# Side-chain replacements in a minibinder against a SpoIIAA-like protein

The target is a SpoIIAA-like protein from Alphaproteobacteria.

Target sequence: MFEILAESTPDILAIRISGKLDKSDYDRLHPWLDQRLHEQPRPAMLIVMEDFRGWDSLGAVVEDIKLDMAHHDDLRRIAMVGDQAWQKWMAMIAVPFVSAEIRYFDANEIDLARIWLRGSGNGNG

Starting binder sequence: HTEEEDLRRFDELTRRMAEILERYSEDAARELREKAAEFRRVFRRAFRREGHEMLRALLAMVALYFAVHLGSERALAELMRLITQ

A model of the two together, with the target as the first chain:
Amino acid sequence: MFEILAESTPDILAIRISGKLDKSDYDRLHPWLDQRLHEQPRPAMLIVMEDFRGWDSLGAVVEDIKLDMAHHDDLRRIAMVGDQAWQKWMAMIAVPFVSAEIRYFDANEIDLARIWLRGSGNGNG
Amino acid sequence: HTEEEDLRRFDELTRRMAEILERYSEDAARELREKAAEFRRVFRRAFRREGHEMLRALLAMVALYFAVHLGSERALAELMRLITQ
């Protein structure tokens, strides 16, 4: 399941993924992301993984790879918020696909993820 | 030829991944072998944009897909060690 979060803005996109992603999820995600990137260059992105259990098929994996390659240089930062230990690998694997800075956060750190995506630390930072 | 060398490496790594997967599930190994041609085409497209770092990333995604399906952190570790050699 792919869902656009209500907190999503043109500058900081926000989605939730849950369960197993399938091709129909990517059929909705591809045009949505294309449109957002056409309207605003290099936004940040929050990806919240809530009971995310991977992909339903290798075909869905292919669609994810196509999406990542299509937008290799289109994002400035990606925060991945996970609730299961294996999900940390998502952040590590994504690094070569994208030029964005990528960080993984545990579910209880989602507010830190939001702060980091704004890129506004403090001068101490 | 750089593209051809990377395609041969892709084919070798895909075969070795299927051999590892076969120890966990014959169905997983068969699925990888059946989809290898499709992934090869995706890799060729990716290679034209940027080099062999995409090889490892693509195969790492495949490794993660199978490790999650198998529910096996050990499978993930073995596949990732192979890919990052």

All structures and effects on binding described here are computed, not measured.

## Helices 2 and 3 along the target surface

The first design makes the replacement V68E in binder helix 3, where the valine packs against target R53 and W86. The prediction is of a probably neutral change, and it is not kept. The glutamate still lies against R53 but leaves W86, while binder E53 reaches target P96 and binder L64 loses target W55. No salt bridge to R53 appears, which may be why the added charge brings no benefit.

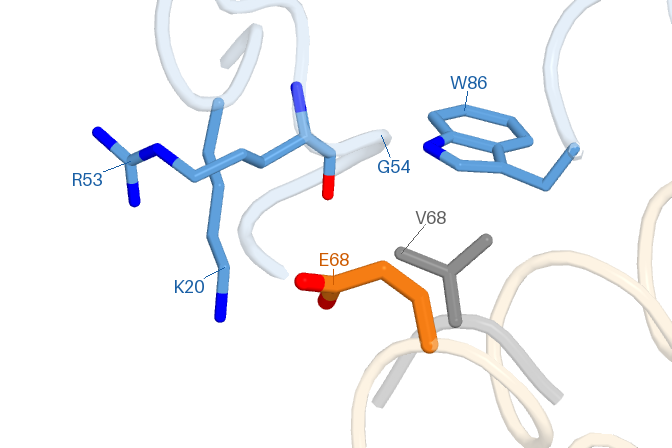
V68E is shown with target K20, R53, G54 and W86, with the old side chain in gray, the new one in orange and target residues in blue. Each close-up shows one of several predicted models, with close polar atoms joined by dashes; the description keeps to bonds found in a majority of the models.

E38L and A46N come together in helix 2, where E38 grazes target V62 and A46 rests on target M69. Against the best design so far, the pair is predicted to make a much poorer binder. The complex cannot be modelled with confidence. Removing a charge and placing a polar amide against methionine could each be costly, but their effects cannot be separated.

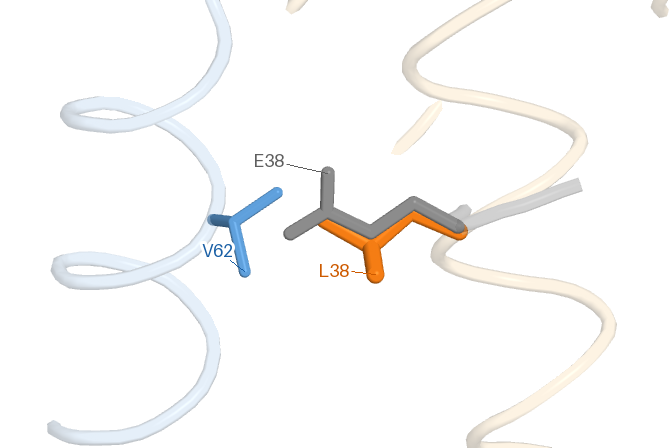
E38L is shown near target V62, with the variant laid onto the earlier design's pose.

L64Q replaces a helix 3 leucine that sits among target W55, W86, W89, M90 and I93. Predicted binding worsens. No reliable binding arrangement emerges, probably because these nonpolar side chains offer little to repay the removal of water from a glutamine amide.

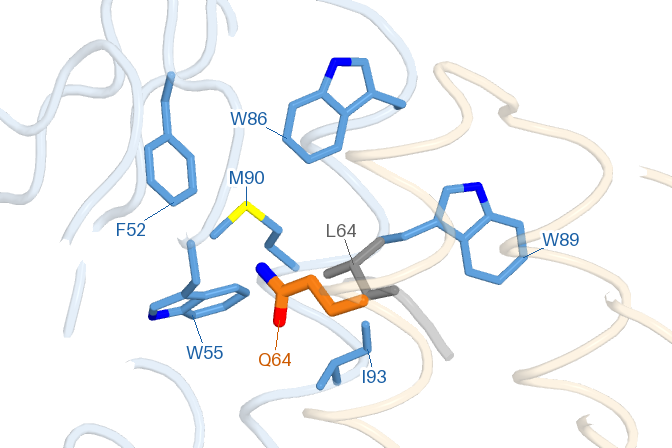
L64Q is shown with target F52, W55, W86, W89, M90 and I93.

One turn away, M61F replaces a methionine that contacts target W55, V61, D64, I65 and I93. Given this replacement, the design is expected to surpass the best so far in binding, and M61F is carried forward. The phenylalanine keeps the same partners. Binder E31 gains a hydrogen bond to the backbone of target L58, while binder L64 loses target W55. A broad, rigid ring probably fills this largely hydrophobic site better than a flexible methionine does.

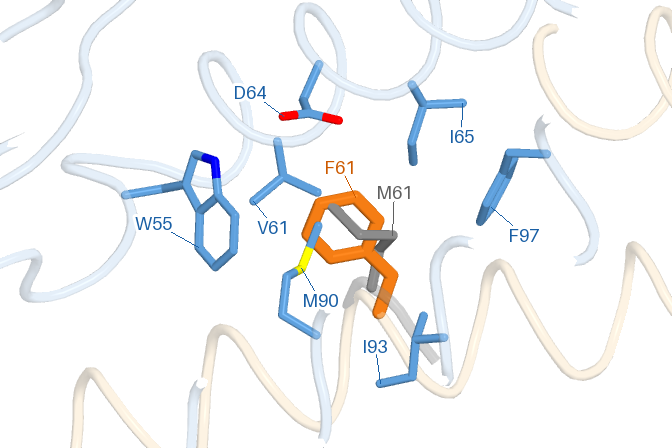
M61F is shown with target W55, V61, D64, I65, M90, I93 and F97.

K35N and Y65F alter binder residues that both touch target L58, with the tyrosine also contacting target W55, S57 and V61. Introduced together, they impair predicted binding. Both new side chains keep the old partners, and binder L58 even gains target I65, so the contacts do not explain the loss. Either the shorter side chain at 35 or the missing hydroxyl at 65 could be responsible.

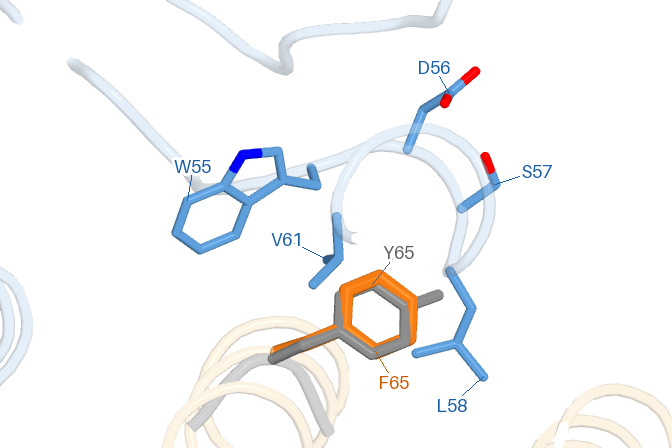
Y65F is shown with target W55, D56, S57, L58 and V61.

The next design combines A57G and L64F in helix 3. A57 rests on target P96 and F97, and L64 on target W86, W89, M90 and I93. The computed result is probably a worse binder. F64 adds target W55, but G57 only brushes target I93, P96 and F97. Glycine removes a packing methyl group and tends to destabilize helices, and the ring at 64 may fit less well than leucine, so neither can be singled out.

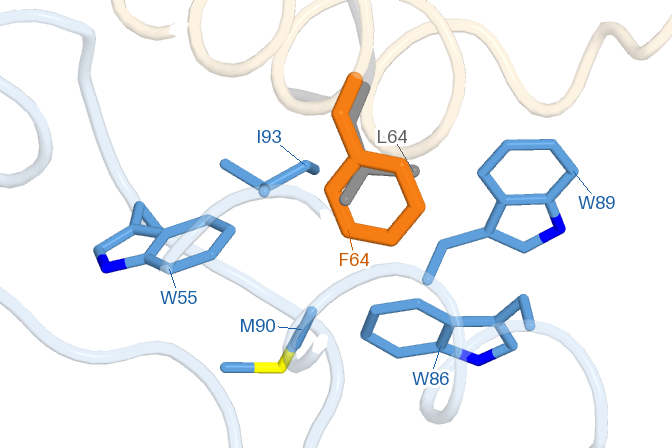
L64F is shown with target W55, W86, W89, M90 and I93.

V68I enlarges the binder valine beside target R53 and W86. Compared with the best design so far, it is predicted to give a poorer binder. The isoleucine keeps W86 but trades R53 for target G54. Since the neutral V68E retained R53, that contact may count for more here than added hydrophobic bulk.

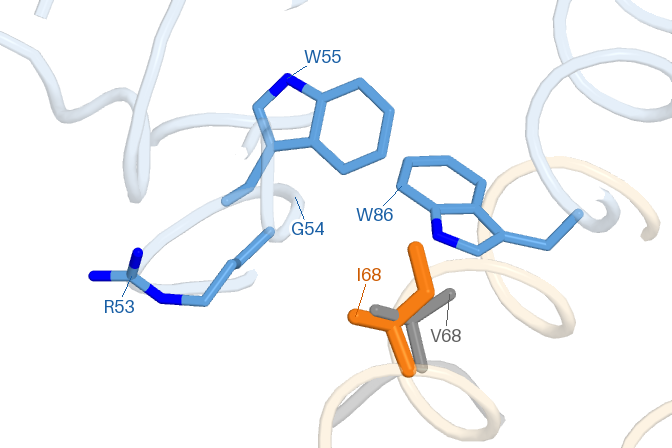
V68I is shown with target R53, G54, W55 and W86.

R45D and F61T are made together. Binder R45 only skims target K66, whereas F61 packs against target W55, V61, D64, I65 and I93. Modelled binding worsens with the pair. D45 finds no lasting partner, despite a charge opposite to that of K66, and T61 loses D64 and I93. Binder L58 gains target I65, but the hydrogen bond from binder E31 disappears. An underfilled site at 61 is a plausible cause, although R45D may contribute.

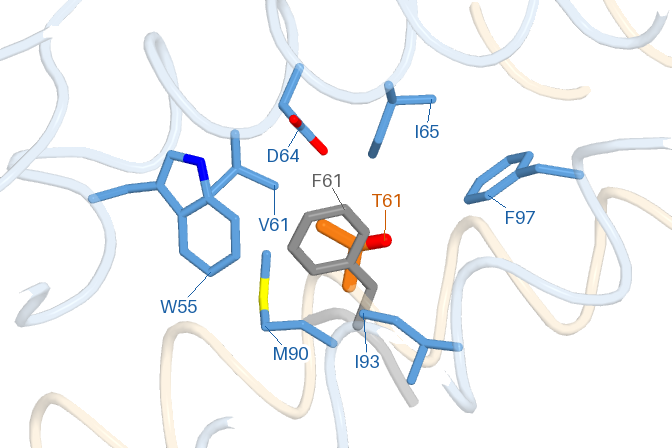
F61T is shown with target W55, V61, D64, I65, M90, I93 and F97.

F61V changes the same phenylalanine, with the same partners, on its own. This design is expected to fall far short of the best so far in binding. The valine touches target V61, I65 and F97 but loses W55, D64 and I93, and binder L64 parts from target W89. Hydrophobicity alone seems insufficient: a short, branched side chain probably cannot span the site as methionine and phenylalanine do.

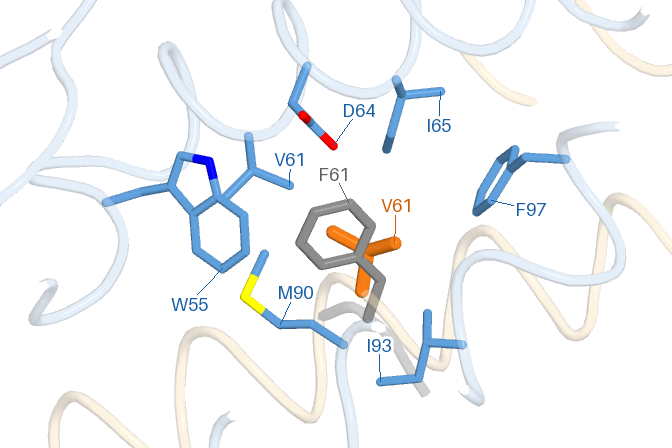
F61V is shown with target W55, V61, D64, I65, M90, I93 and F97.

## Around target L58

F66V replaces a helix 3 phenylalanine that packs against target L58. When introduced into this binder, it severely impairs predicted binding. The position of the binder on the target becomes uncertain. The ring may both cover target L58 and support the binder's own helix packing, tasks for which valine is probably too small.

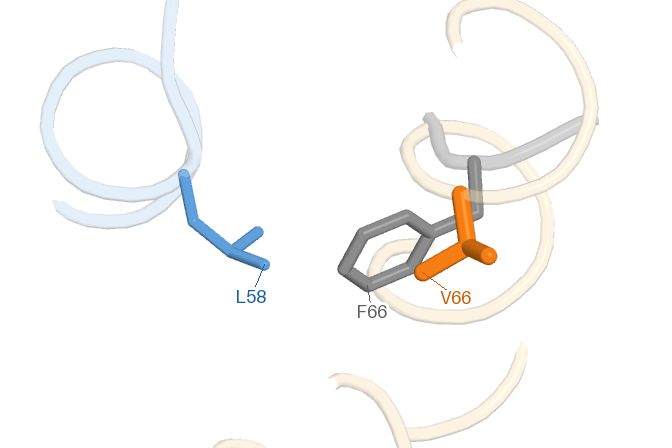
F66V is shown with target L58.

In helix 2, F39L replaces a phenylalanine lying against target L58, V61 and V62. The model indicates a probably better binder, and F39L is carried forward alongside M61F. The leucine keeps target L58 and V62 and gives up target V61, while binder V62 now meets target L58. The smaller side chain may let the surrounding binder residues settle more closely around that target leucine.

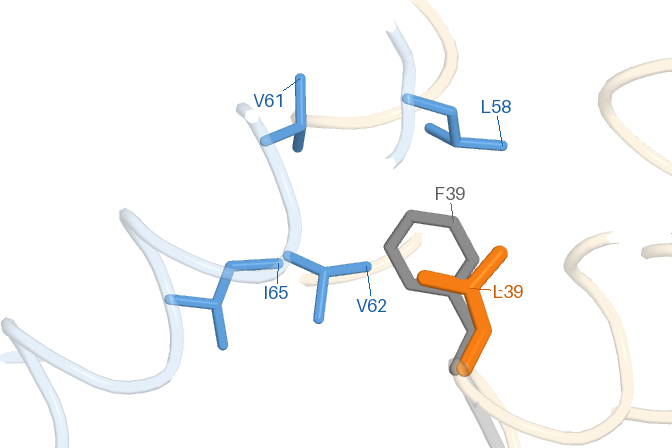
F39L is shown with target L58, V61, V62 and I65.

## The edges of the interface

E53D shortens a helix 3 glutamate that makes only glancing contact with target P96. Relative to the best design so far, predicted binding is about unchanged, and the replacement is not kept. The aspartate has no persistent target contact. With the charge preserved and only a marginal contact removed, there is probably little to lose.

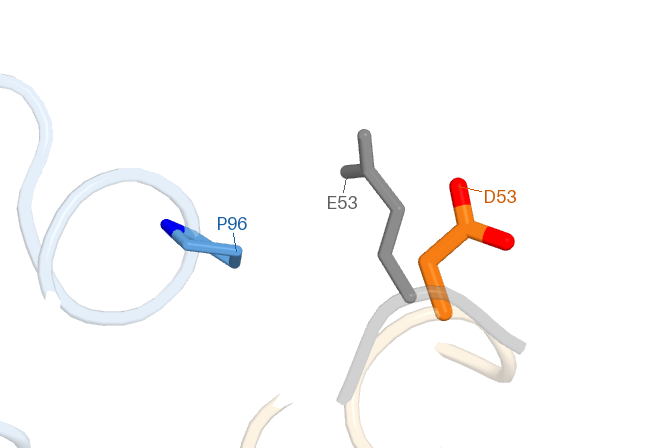
E53D is shown with target P96.

A75L enlarges a helix 4 alanine that does not regularly touch the target. Predicted binding holds about level, and this replacement is also set aside. The leucine finds no stable partner on the target either. Elsewhere, binder E38 moves away from the like charge of target E63 and binder L39 loses target V62, small changes that may offset each other.

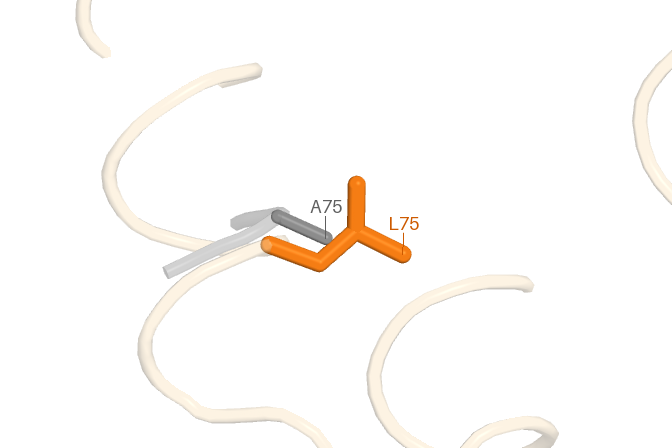
A75L is shown with no target residue close enough to be drawn.

The next design pairs F47W with E53D. Binder F47, in helix 2, has no consistent target contact, and E53 grazes target P96. With both replacements, the design is expected to outperform the best so far in binding, and both are carried forward. Neither new side chain stays in contact with the target. However, binder E50 now packs against and hydrogen bonds to target H72, and binder L58 meets target I65. Because E53D alone was about neutral, the gain probably comes from F47W or the combination, perhaps through a shift in the binder's own packing.

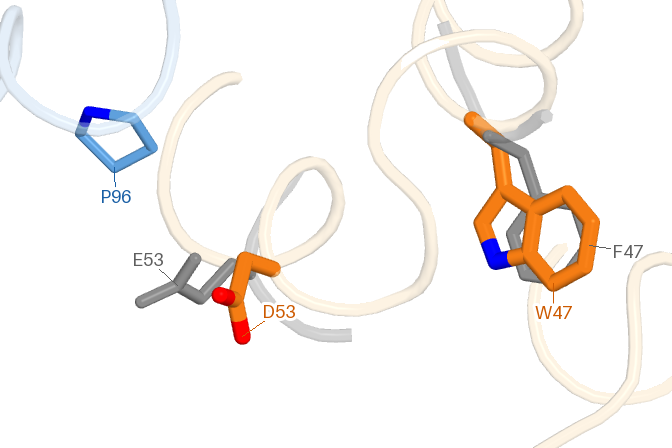
E53D and F47W are shown with target P96.

## The hydrophobic patch and its neighboring loop

A60V replaces a helix 3 alanine that rests on target I93. In this binder, it weakens predicted binding. The valine still touches I93, and binder M80 gains target W89, but binder L64 loses target M90. The branched side chain may hold helix 3 slightly away from a surface that alanine can approach closely.

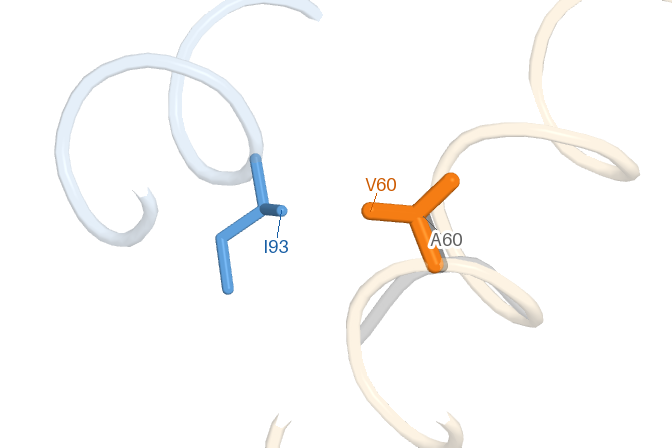
A60V is shown with target I93.

F61Y and L64Y change central residues of helix 3. F61 now contacts target W55, V61, D64, I65, I93 and F97, and L64 contacts target W86, W89, M90 and I93. The prediction is of a probably much worse binder. Y61 adds target M90 and hydrogen bonds to target D64 and D68, while Y64 trades M90 for W55. Binder V68 gains target R53, and binder L58 loses target I65. Crowding or the burial of hydroxyl groups may outweigh the new hydrogen bonds, though the cost cannot be assigned to either tyrosine.

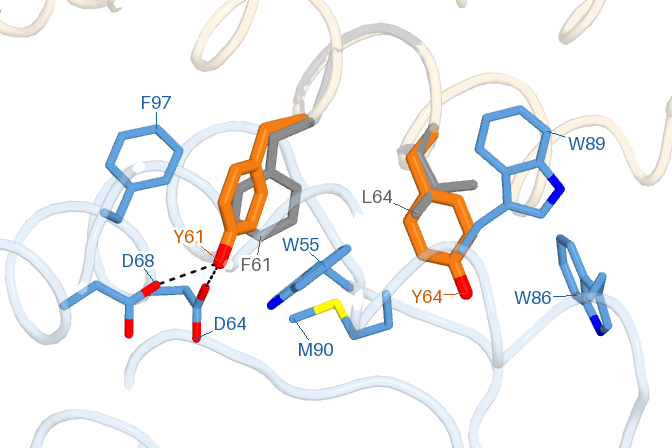
F61Y and L64Y are shown with target W55, D64, D68, W86, W89, M90 and F97.

E31Y replaces the helix 2 glutamate that packs against target L58 and hydrogen bonds to its backbone. Against the best design so far, it is predicted to leave a much poorer binder. The tyrosine keeps both interactions, but contacts shift further along the helix. Binder E38 loses target V62, binder V42 moves from target I65 to V62, and binder E50 loses its hydrogen bond to target H72. Binder L64 also regains target W55. The bulky ring may displace helix 2, although the local contacts do not explain so large a loss.

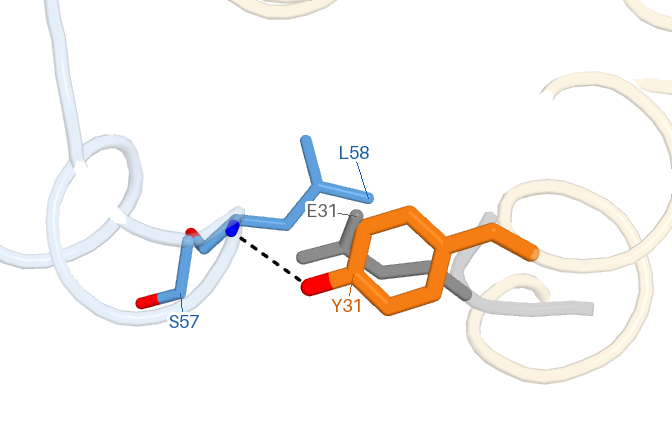
E31Y is shown with target S57 and L58.

## What the target asks of a binder

The best design overall carries F39L, F47W, E53D and M61F. It is predicted to bind far better than the starting design, and its interface is modelled with confidence.

Final binder sequence: HTEEEDLRRFDELTRRMAEILERYSEDAARELREKAAELRRVFRRAWRREGHDMLRALLAFVALYFAVHLGSERALAELMRLITQ

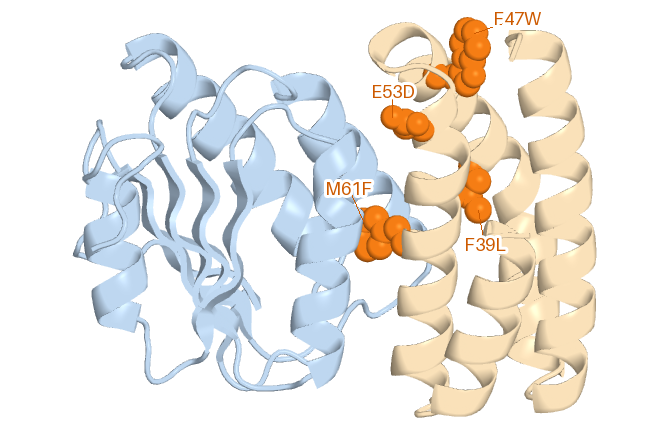
The final complex is shown with the target in pale blue, the binder in pale orange and the side chains that differ from the start as orange spheres.

The predictions favor a closely fitted hydrophobic face on binder helix 3. Position 61 does best with phenylalanine, which spans the target surface from W55 to I65, I93 and F97. Position 64 favors leucine against target W86, W89, M90 and I93. Around them, alanine suits position 60 and valine suits 68. Alanine at 57 and tyrosine at 65 are worth retaining, although each was replaced only as part of a pair.

Target L58 is the other focus, enclosed by binder E31, K35, L39, V62, Y65 and F66. Here the predictions favor the aromatic ring at 66, leucine over phenylalanine at 39, and glutamate over tyrosine at 31. Further along helix 2, the final model has binder E38 in a salt bridge with target K66, A46 and R49 against target M69, and E50 hydrogen bonded to target H72. Tryptophan at 47, tested with aspartate at 53, appears to help indirectly.

The predictions argue against short, branched side chains at binder positions 61 and 66, a polar amide at 64, tyrosines at 61 and 64 together, and added hydrophobic bulk at 60 or 68. They favor the right size and shape at each site over extra contacts or hydrogen bonds for their own sake.